# Minibinder substitutions against a SAM-dependent methyltransferase

The target is a SAM-dependent methyltransferase from Zetaproteobacteria.

Target sequence: MGIPVNEEGDAHQGMHATQRQQMIERHQDSLDYFGYAPQALYWGTHEEQLARFSMLAGIGVRNGDSLLDVGCGFGDLYRWLSSRDLAVDYTGLDISPEILAKGRELNPALGLVQGELFDFDWAPQSFDWVFLSGTLNWDVGEGSAYARRVIRRMFTLCRFGVAFNLLDIRTLDMAGIGEIVAYQPHKVLAFCESLSPGCSLYSDYIEDDFTIYIRREQP

Starting binder sequence: SETLSELLKKLAKGGEEGSKEIAEEIKKQFKGPQYEKYIKEEVKLVEDLKSMNKEERKKKVDEFFEKIGGKPAFFMFAVAVLLEIDKML

The predicted pose of the binder on its target:
Amino acid sequence: MGIPVNEEGDAHQGMHATQRQQMIERHQDSLDYFGYAPQALYWGTHEEQLARFSMLAGIGVRNGDSLLDVGCGFGDLYRWLSSRDLAVDYTGLDISPEILAKGRELNPALGLVQGELFDFDWAPQSFDWVFLSGTLNWDVGEGSAYARRVIRRMFTLCRFGVAFNLLDIRTLDMAGIGEIVAYQPHKVLAFCESLSPGCSLYSDYIEDDFTIYIRREQP
Amino acid sequence: SETLSELLKKLAKGGEEGSKEIAEEIKKQFKGPQYEKYIKEEVKLVEDLKSMNKEERKKKVDEFFEKIGGKPAFFMFAVAVLLEIDKML
């Protein structure tokens, strides 16, 4: 059983303007307060950030692969991959212009573009891998529907696979916190399996977090 | 239940009794003994911040984040709360 694929059936794909502006302001506020730090991106500790990066790379990124980093923040994933001797053709995408401006200051040569995934007419299978870390846990007024559209678009854009993480509702003792969204891992996995049979689910590397791989099936 | 913004406005305004009411509302969102300590500490921190200058507030907020454990959703919540309070002060 899958999650309905085209619930909004029309041209609406991205965030409504109000939610988009709220997201930008949220990250502007945190950047102003914390500066260059994981907290500016509403990440936990630096250790948690690295654990998430390690899980994403575990899908099998190799030297020379192209990578789209959806919600890239400062571009720290690229720097981490480089520190692990993984030289990738990196494109970082983030909606927050001020976060990206800081990312460019830290690494002027890094390919960072401003917008959300739906602002770009990239052809299908334009990137070897498409990653997303920590950027679907804010409610944009649609519950899980926006996340499903993002995941589907990431899969469309990958040649080999997608890796992403979400907050795990199963391990959180919470009933909902207004603007924060946590997900049922097996419901998300079932949706991902409607896109490809090559899916994997991982947890327990951080409390309250899970990672899904979606691999494009090979003949 | 109330929106996060409405709860934060109450927390910024209301003395000790308002703080208790808001702590109980937050407990409805984050159940479990691992959160009760941090919720109490966060509510007390917000009350204490009201009488501090900007430099002292930053220091106390940083100390708080050093103490809370790795609970990603609570961390996101705590950052959101403290940034909104800082704007109000």

All structures and binding effects here are computed rather than measured, and would need confirming by experiment.

## The helices facing target Tyr33

Leu83Glu replaces a leucine on binder helix 5 that rests against target Ser30, Tyr33, Phe34 and Tyr42. Carrying it, the modelled complex appears less stable than with the parent sequence, the best design so far. The mutant cannot be placed reliably on the target, probably because a charged group is costly to bury among aromatic rings.

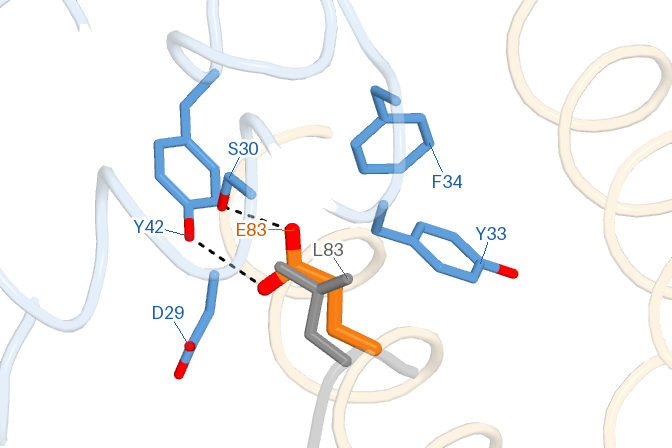
Leu83Glu, with the old side chain in gray, the new one in orange, and target Asp29, Ser30, Tyr33, Phe34 and Tyr42 in blue. Only one of the repeated predictions is pictured each time, with dashes for its possible hydrogen bonds; a bond that most other predictions lack is treated as absent in the text.

Asp86Tyr changes a helix 5 residue lying against target Tyr33. Modeling suggests that the binder roughly retains its affinity. The new ring meets the same tyrosine, while binder Gln29 loses its backbone hydrogen bond to target Ala175 and binder Leu83 leaves target Tyr42. The extra bulk apparently brings no net benefit, and the parent sequence stays.

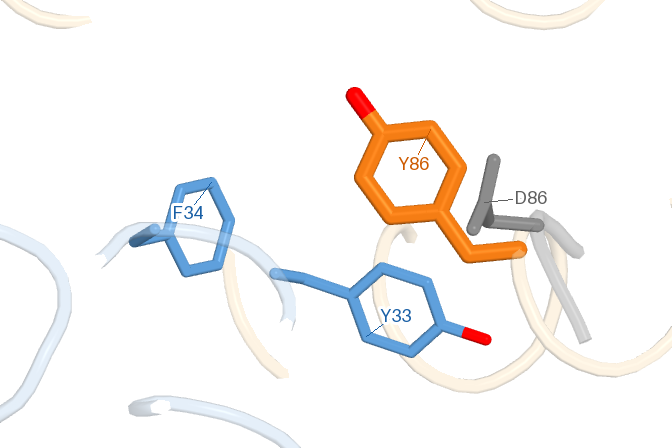
Asp86Tyr beside target Tyr33 and Phe34.

Lys58Leu+Leu83Gln alters a helix 4 lysine that grazes target Tyr33, along with the leucine in the target's aromatic patch. The predicted effect on binding is strongly unfavorable, and no dependable binding geometry emerges. A polar side chain at position 83 may again suit the patch poorly, though either substitution could be responsible.

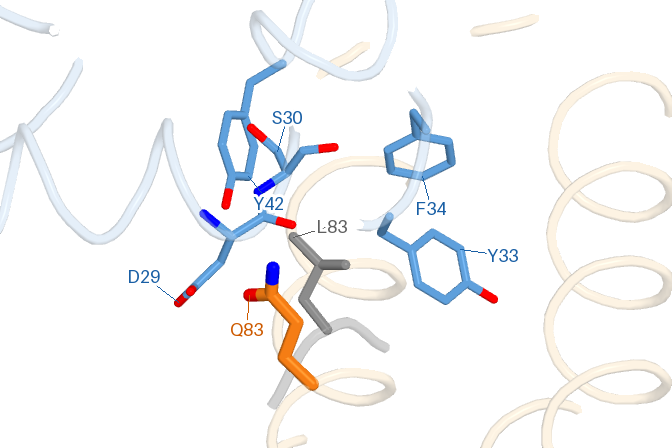
Leu83Gln, overlaid on the parent's pose, among target Ser30, Tyr33, Phe34 and Tyr42.

Lys58Trp+Asp86Trp puts tryptophans at two binder positions bordering target Tyr33. Taken as a pair, they are predicted to make the binder hold less tightly than the parent sequence. The placement is too uncertain to read contacts from, but two large rings may crowd the tyrosine.

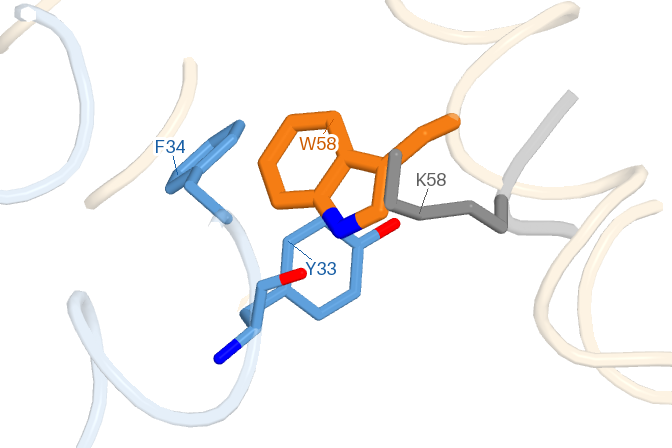
Lys58Trp, overlaid on the parent's pose, near target Tyr33 and Phe34.

## Helix 5 along the target loops

Ala80Tyr enlarges a helix 5 residue that only brushes target Tyr42. In the prediction, this mutant looks like a wash, and it is not kept. The tyrosine reaches target Trp138 and Glu179 and hydrogen-bonds to the latter. Binder Gln29 loses its backbone bond to target Ala175, so gain and loss may cancel.

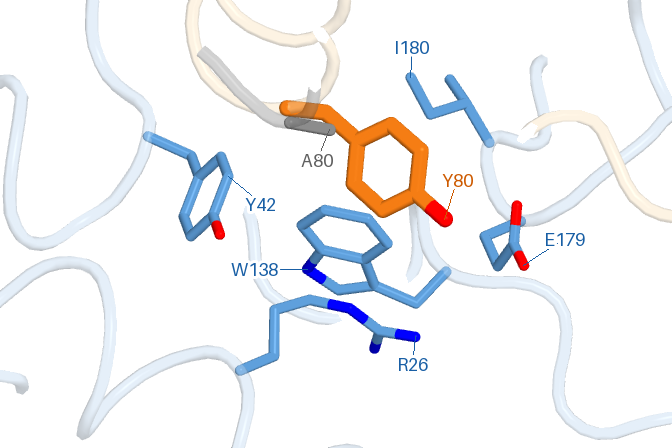
Ala80Tyr with target Tyr42, Trp138, Glu179 and Ile180.

Lys58Trp+Pro72Lys changes the lysine near target Tyr33 and a helix 5 proline nestled against target Ile206, Glu207 and Asp208. Predicted binding after the pair: reduced, tentatively. There is no trustworthy pose to inspect. Lysine might seem suited to acidic neighbors, but the proline's compact, rigid ring may matter more, and the tryptophan could also account for the loss.

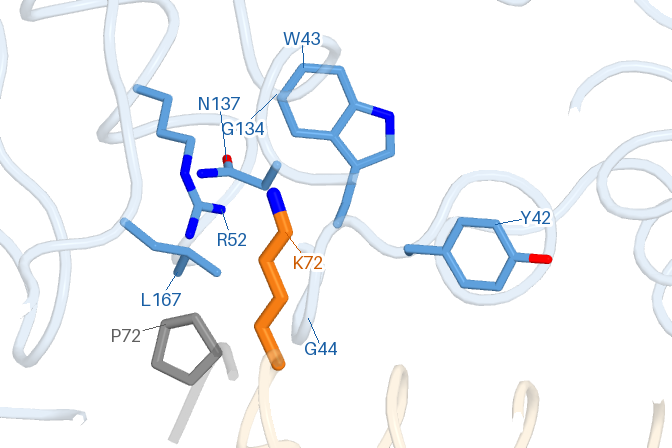
Pro72Lys with target Tyr42, Trp43, Arg52, Asn137 and Leu167.

## Helix 4 against target Tyr33 and Phe34

Lys58Phe changes only the lysine at the edge of target Tyr33. With this substitution, the computed complex appears far less stable than the parent's, and its arrangement is unresolved. So light an original contact does not explain so large an effect, though the position may need a flexible, charged side chain.

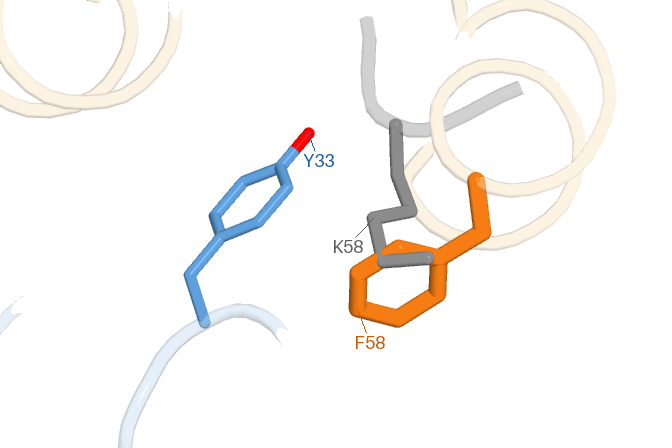
Lys58Phe next to target Tyr33.

Arg57Met replaces the neighboring helix 4 arginine, which also skims target Tyr33. Modeling suggests that the binder loses affinity. Methionine makes no closer contact. Binder Tyr35 gains a hydrogen bond to target Asp208 and binder Phe75 meets target Tyr42, but binder Gln29 and Lys31 lose their backbone bonds to target Ala175 and Asp173. Those losses may outweigh the gains.

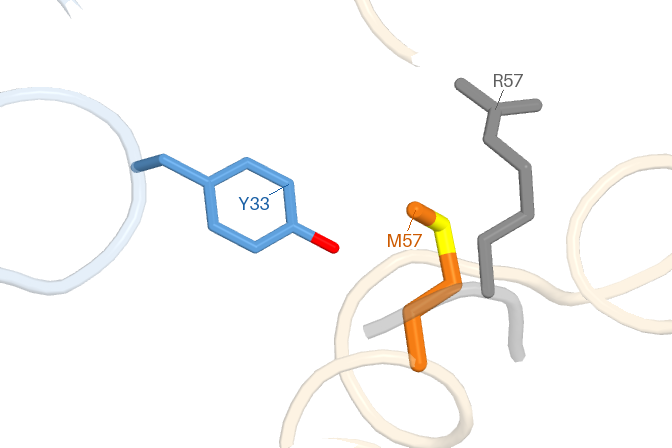
Arg57Met near target Tyr33.

Phe65Ile exchanges a helix 4 ring that leans on target Phe34 for a smaller, branched side chain. Evaluated computationally for binding, it is strongly favorable, and it enters the parent sequence. Isoleucine keeps the Phe34 contact, binder Asp62 gains a hydrogen bond to target Tyr33, and binder Phe75 and Ala80 settle against target Tyr42 and Trp138, respectively. Binder Leu83 parts from target Tyr42, and binder Asp86 from target Tyr33. The smaller residue probably lets both helices seat more comfortably.

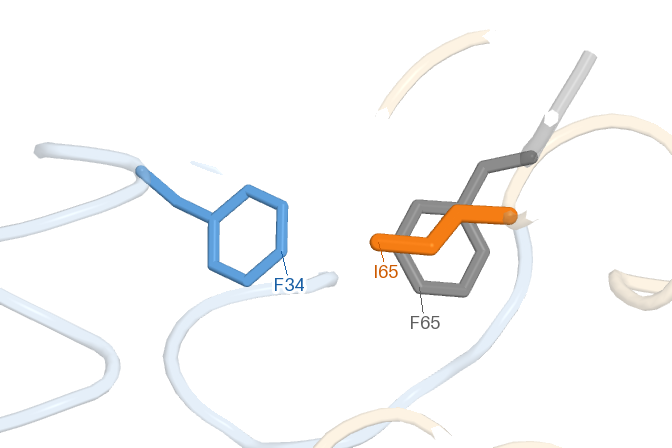
Phe65Ile against target Phe34.

## Around the target's acidic residues

Tyr35Phe+Glu84Asn removes a hydroxyl from a binder loop residue just touching target Leu172 and Asp208, and a negative charge close to target Asp29. Taken together, the substitutions are expected to leave binding far weaker than the parent's, with no reliable docking. Easing charge repulsion ought to help, so the cost may lie in the missing hydroxyl or in asparagine's poor fit to helices. This mutant cannot separate the two.

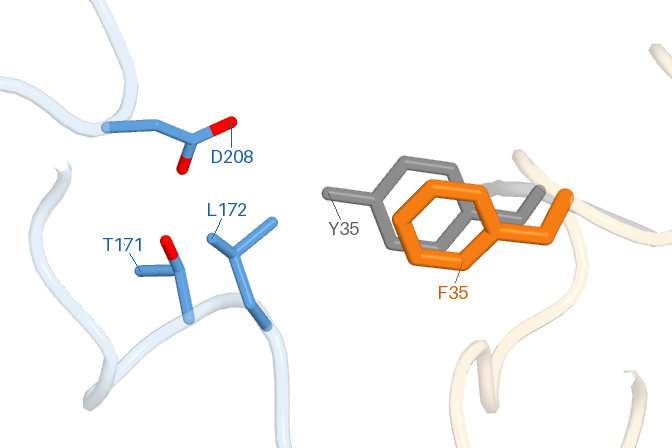
Tyr35Phe, overlaid on the parent's pose, near target Thr171, Leu172 and Asp208.

Lys71Ser shortens a binder loop lysine that makes glancing contact with target Glu48 and Glu207 in the current parent. Frankly, the modelled mutant looks no better or worse, and lysine stays. Serine is just as peripheral, while binder Phe77 picks up target Ile177. The charge here seems to contribute little.

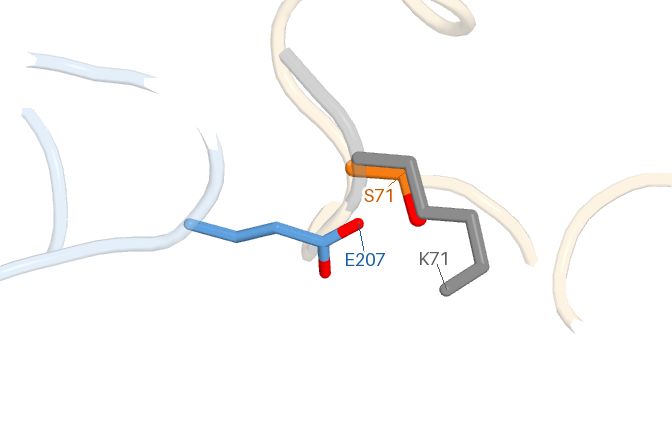
Lys71Ser near target Glu207.

## The helix 4 edge beside target Tyr33

Val61Met lengthens a helix 4 side chain that sits against target Tyr33. Predicted binding after the substitution: improved, tentatively, so it joins Phe65Ile in the parent sequence. Methionine keeps that contact, and binder Leu83 now also touches target Asp29. The flexible chain may mold to the ring better than valine does, and methionine is also generally better suited to a helix.

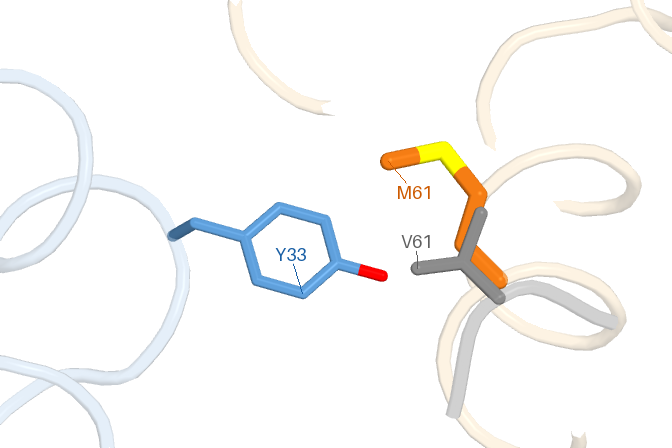
Val61Met against target Tyr33.

Lys58Trp, now on its own, replaces a lysine that in this parent lies against target Tyr33 and hydrogen-bonds to it through the backbone. Carrying the tryptophan, the modelled complex appears less stable. Both contacts persist, and binder Gly32 gains a hydrogen bond to target Asp173 while binder Asp62 and Ile65 add contacts with target Tyr33. Binder Lys71 loses a salt bridge to target Glu207, but that lysine seemed dispensable earlier, so the contacts do not readily explain the result.

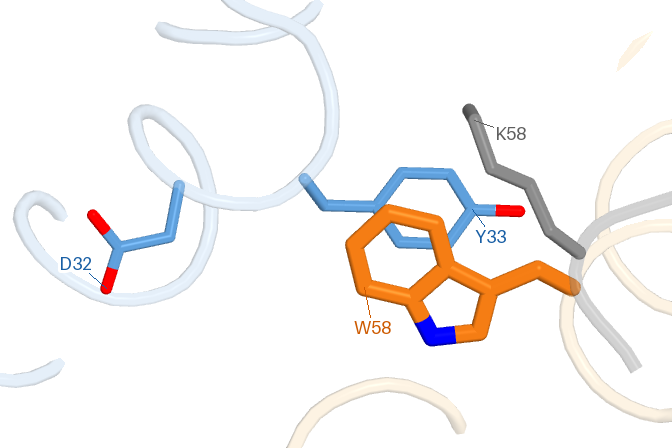
Lys58Trp beside target Asp32 and Tyr33.

## The target loop from Asp173 to Ile180

Phe77Gln puts an amide in place of a helix 5 ring touching target Ile180. Modeling suggests that affinity holds about level, and the parent sequence is unchanged. Glutamine lies against target Ile177 instead, and binder Pro72 loses touch with target Glu207. An aromatic ring seems unnecessary here.

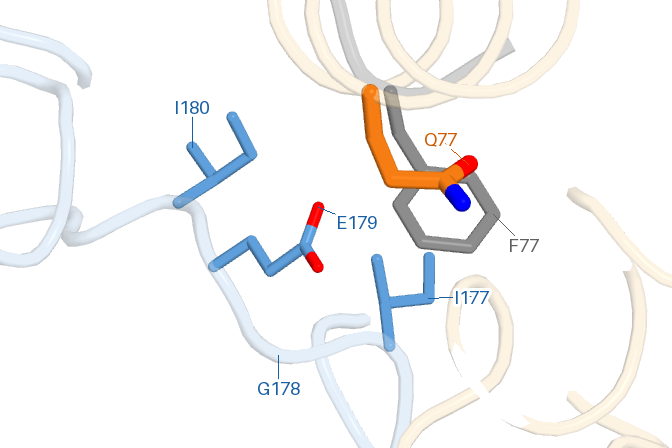
Phe77Gln along target Ile177, Gly178, Glu179 and Ile180.

Lys28His alters a helix 2 residue at the fringe of target Ala175 and Gly176. The computed call on binding is neutral, and the substitution is left out. Histidine makes no lasting contact with the target, although binder Tyr35 now meets target Asp173. The position is probably too remote for this change to matter.

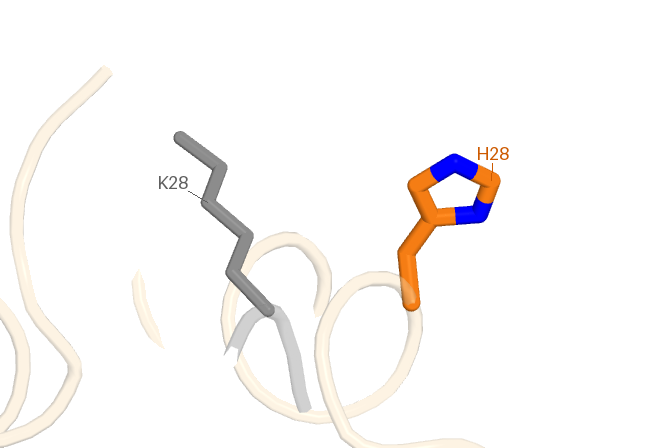
Lys28His, with the parent overlaid on the mutant's pose and no target residue close enough to draw.

Pro33Asn+Phe77Arg changes a binder loop proline with no consistent target contact and the ring beside target Ile180. By the prediction, this variant may well bind more tightly than the parent sequence, and both substitutions are kept. Asn33 hydrogen-bonds to the backbone and side chain of target Asp173, while Arg77 lies against target Glu179. Binder Gln34 and Tyr35 gain hydrogen bonds to target Asp173 and Asp208, respectively, and binder Lys71 loses its salt bridge to target Glu207. A better anchored loop and a positive charge near an acid could each help, but neither substitution is tested alone.

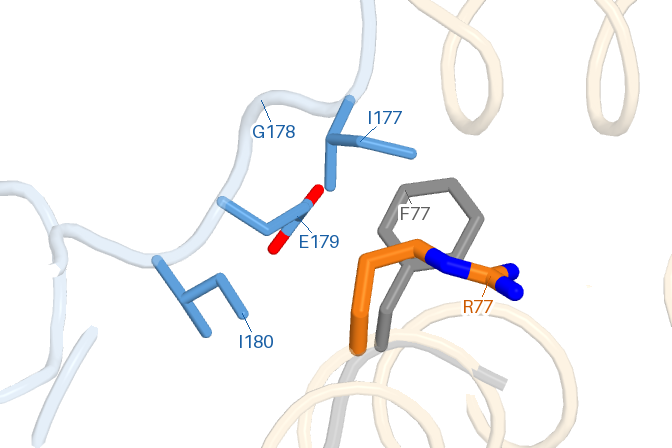
Phe77Arg along target Ile177, Gly178, Glu179 and Ile180.

## The interface as a whole

The best design of the series carries Pro33Asn+Val61Met+Phe65Ile+Phe77Arg and is predicted to bind far better than the starting sequence, with a confidently modelled interface.

Final binder sequence: SETLSELLKKLAKGGEEGSKEIAEEIKKQFKGNQYEKYIKEEVKLVEDLKSMNKEERKKKMDEFIEKIGGKPAFFMRAVAVLLEIDKML

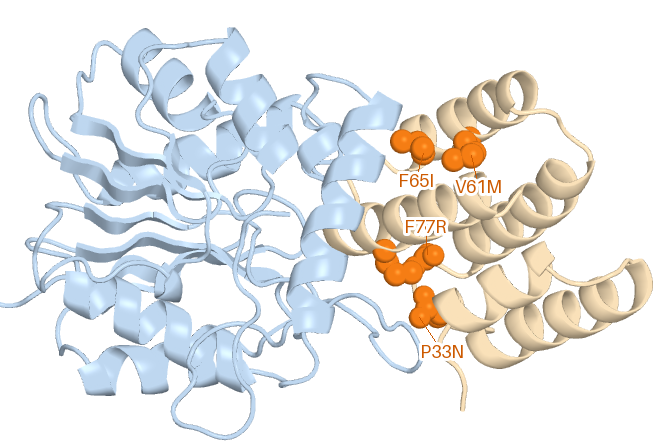
The whole final complex, with the target in pale blue, the binder in pale orange and the side chains that differ from the start as orange spheres.

The predictions favor nonaromatic hydrophobic side chains against the target's Tyr33, Phe34 and Tyr42 patch. Binder Met61, Ile65, Val79 and Leu83 cover it, and binder Asp62 adds a hydrogen bond. Along helix 5, binder Phe75 meets target Tyr42 and Trp43, binder Met76 meets target Trp138 and Ile180, and binder Lys87 pairs with target Asp29. Positions 62, 75, 76, 79 and 87 are never varied, so their roles rest on the modelled structure alone.

Toward the target's acidic loops, the predictions favor polar partners: hydrogen-bonding residues at binder positions 33 to 35 for target Asp173 and Asp208, combined with arginine at 77 beside target Glu179.

They disfavor glutamate at binder position 83, and possibly other polar residues there, as well as aromatic replacements for binder Lys58 and methionine at 57. Keeping binder Tyr35, Pro72 and Glu84 is prudent, though that evidence comes only from double mutants. Tyrosine at binder position 80 or 86 brings no predicted gain, so a larger side chain or an added contact is not enough in itself.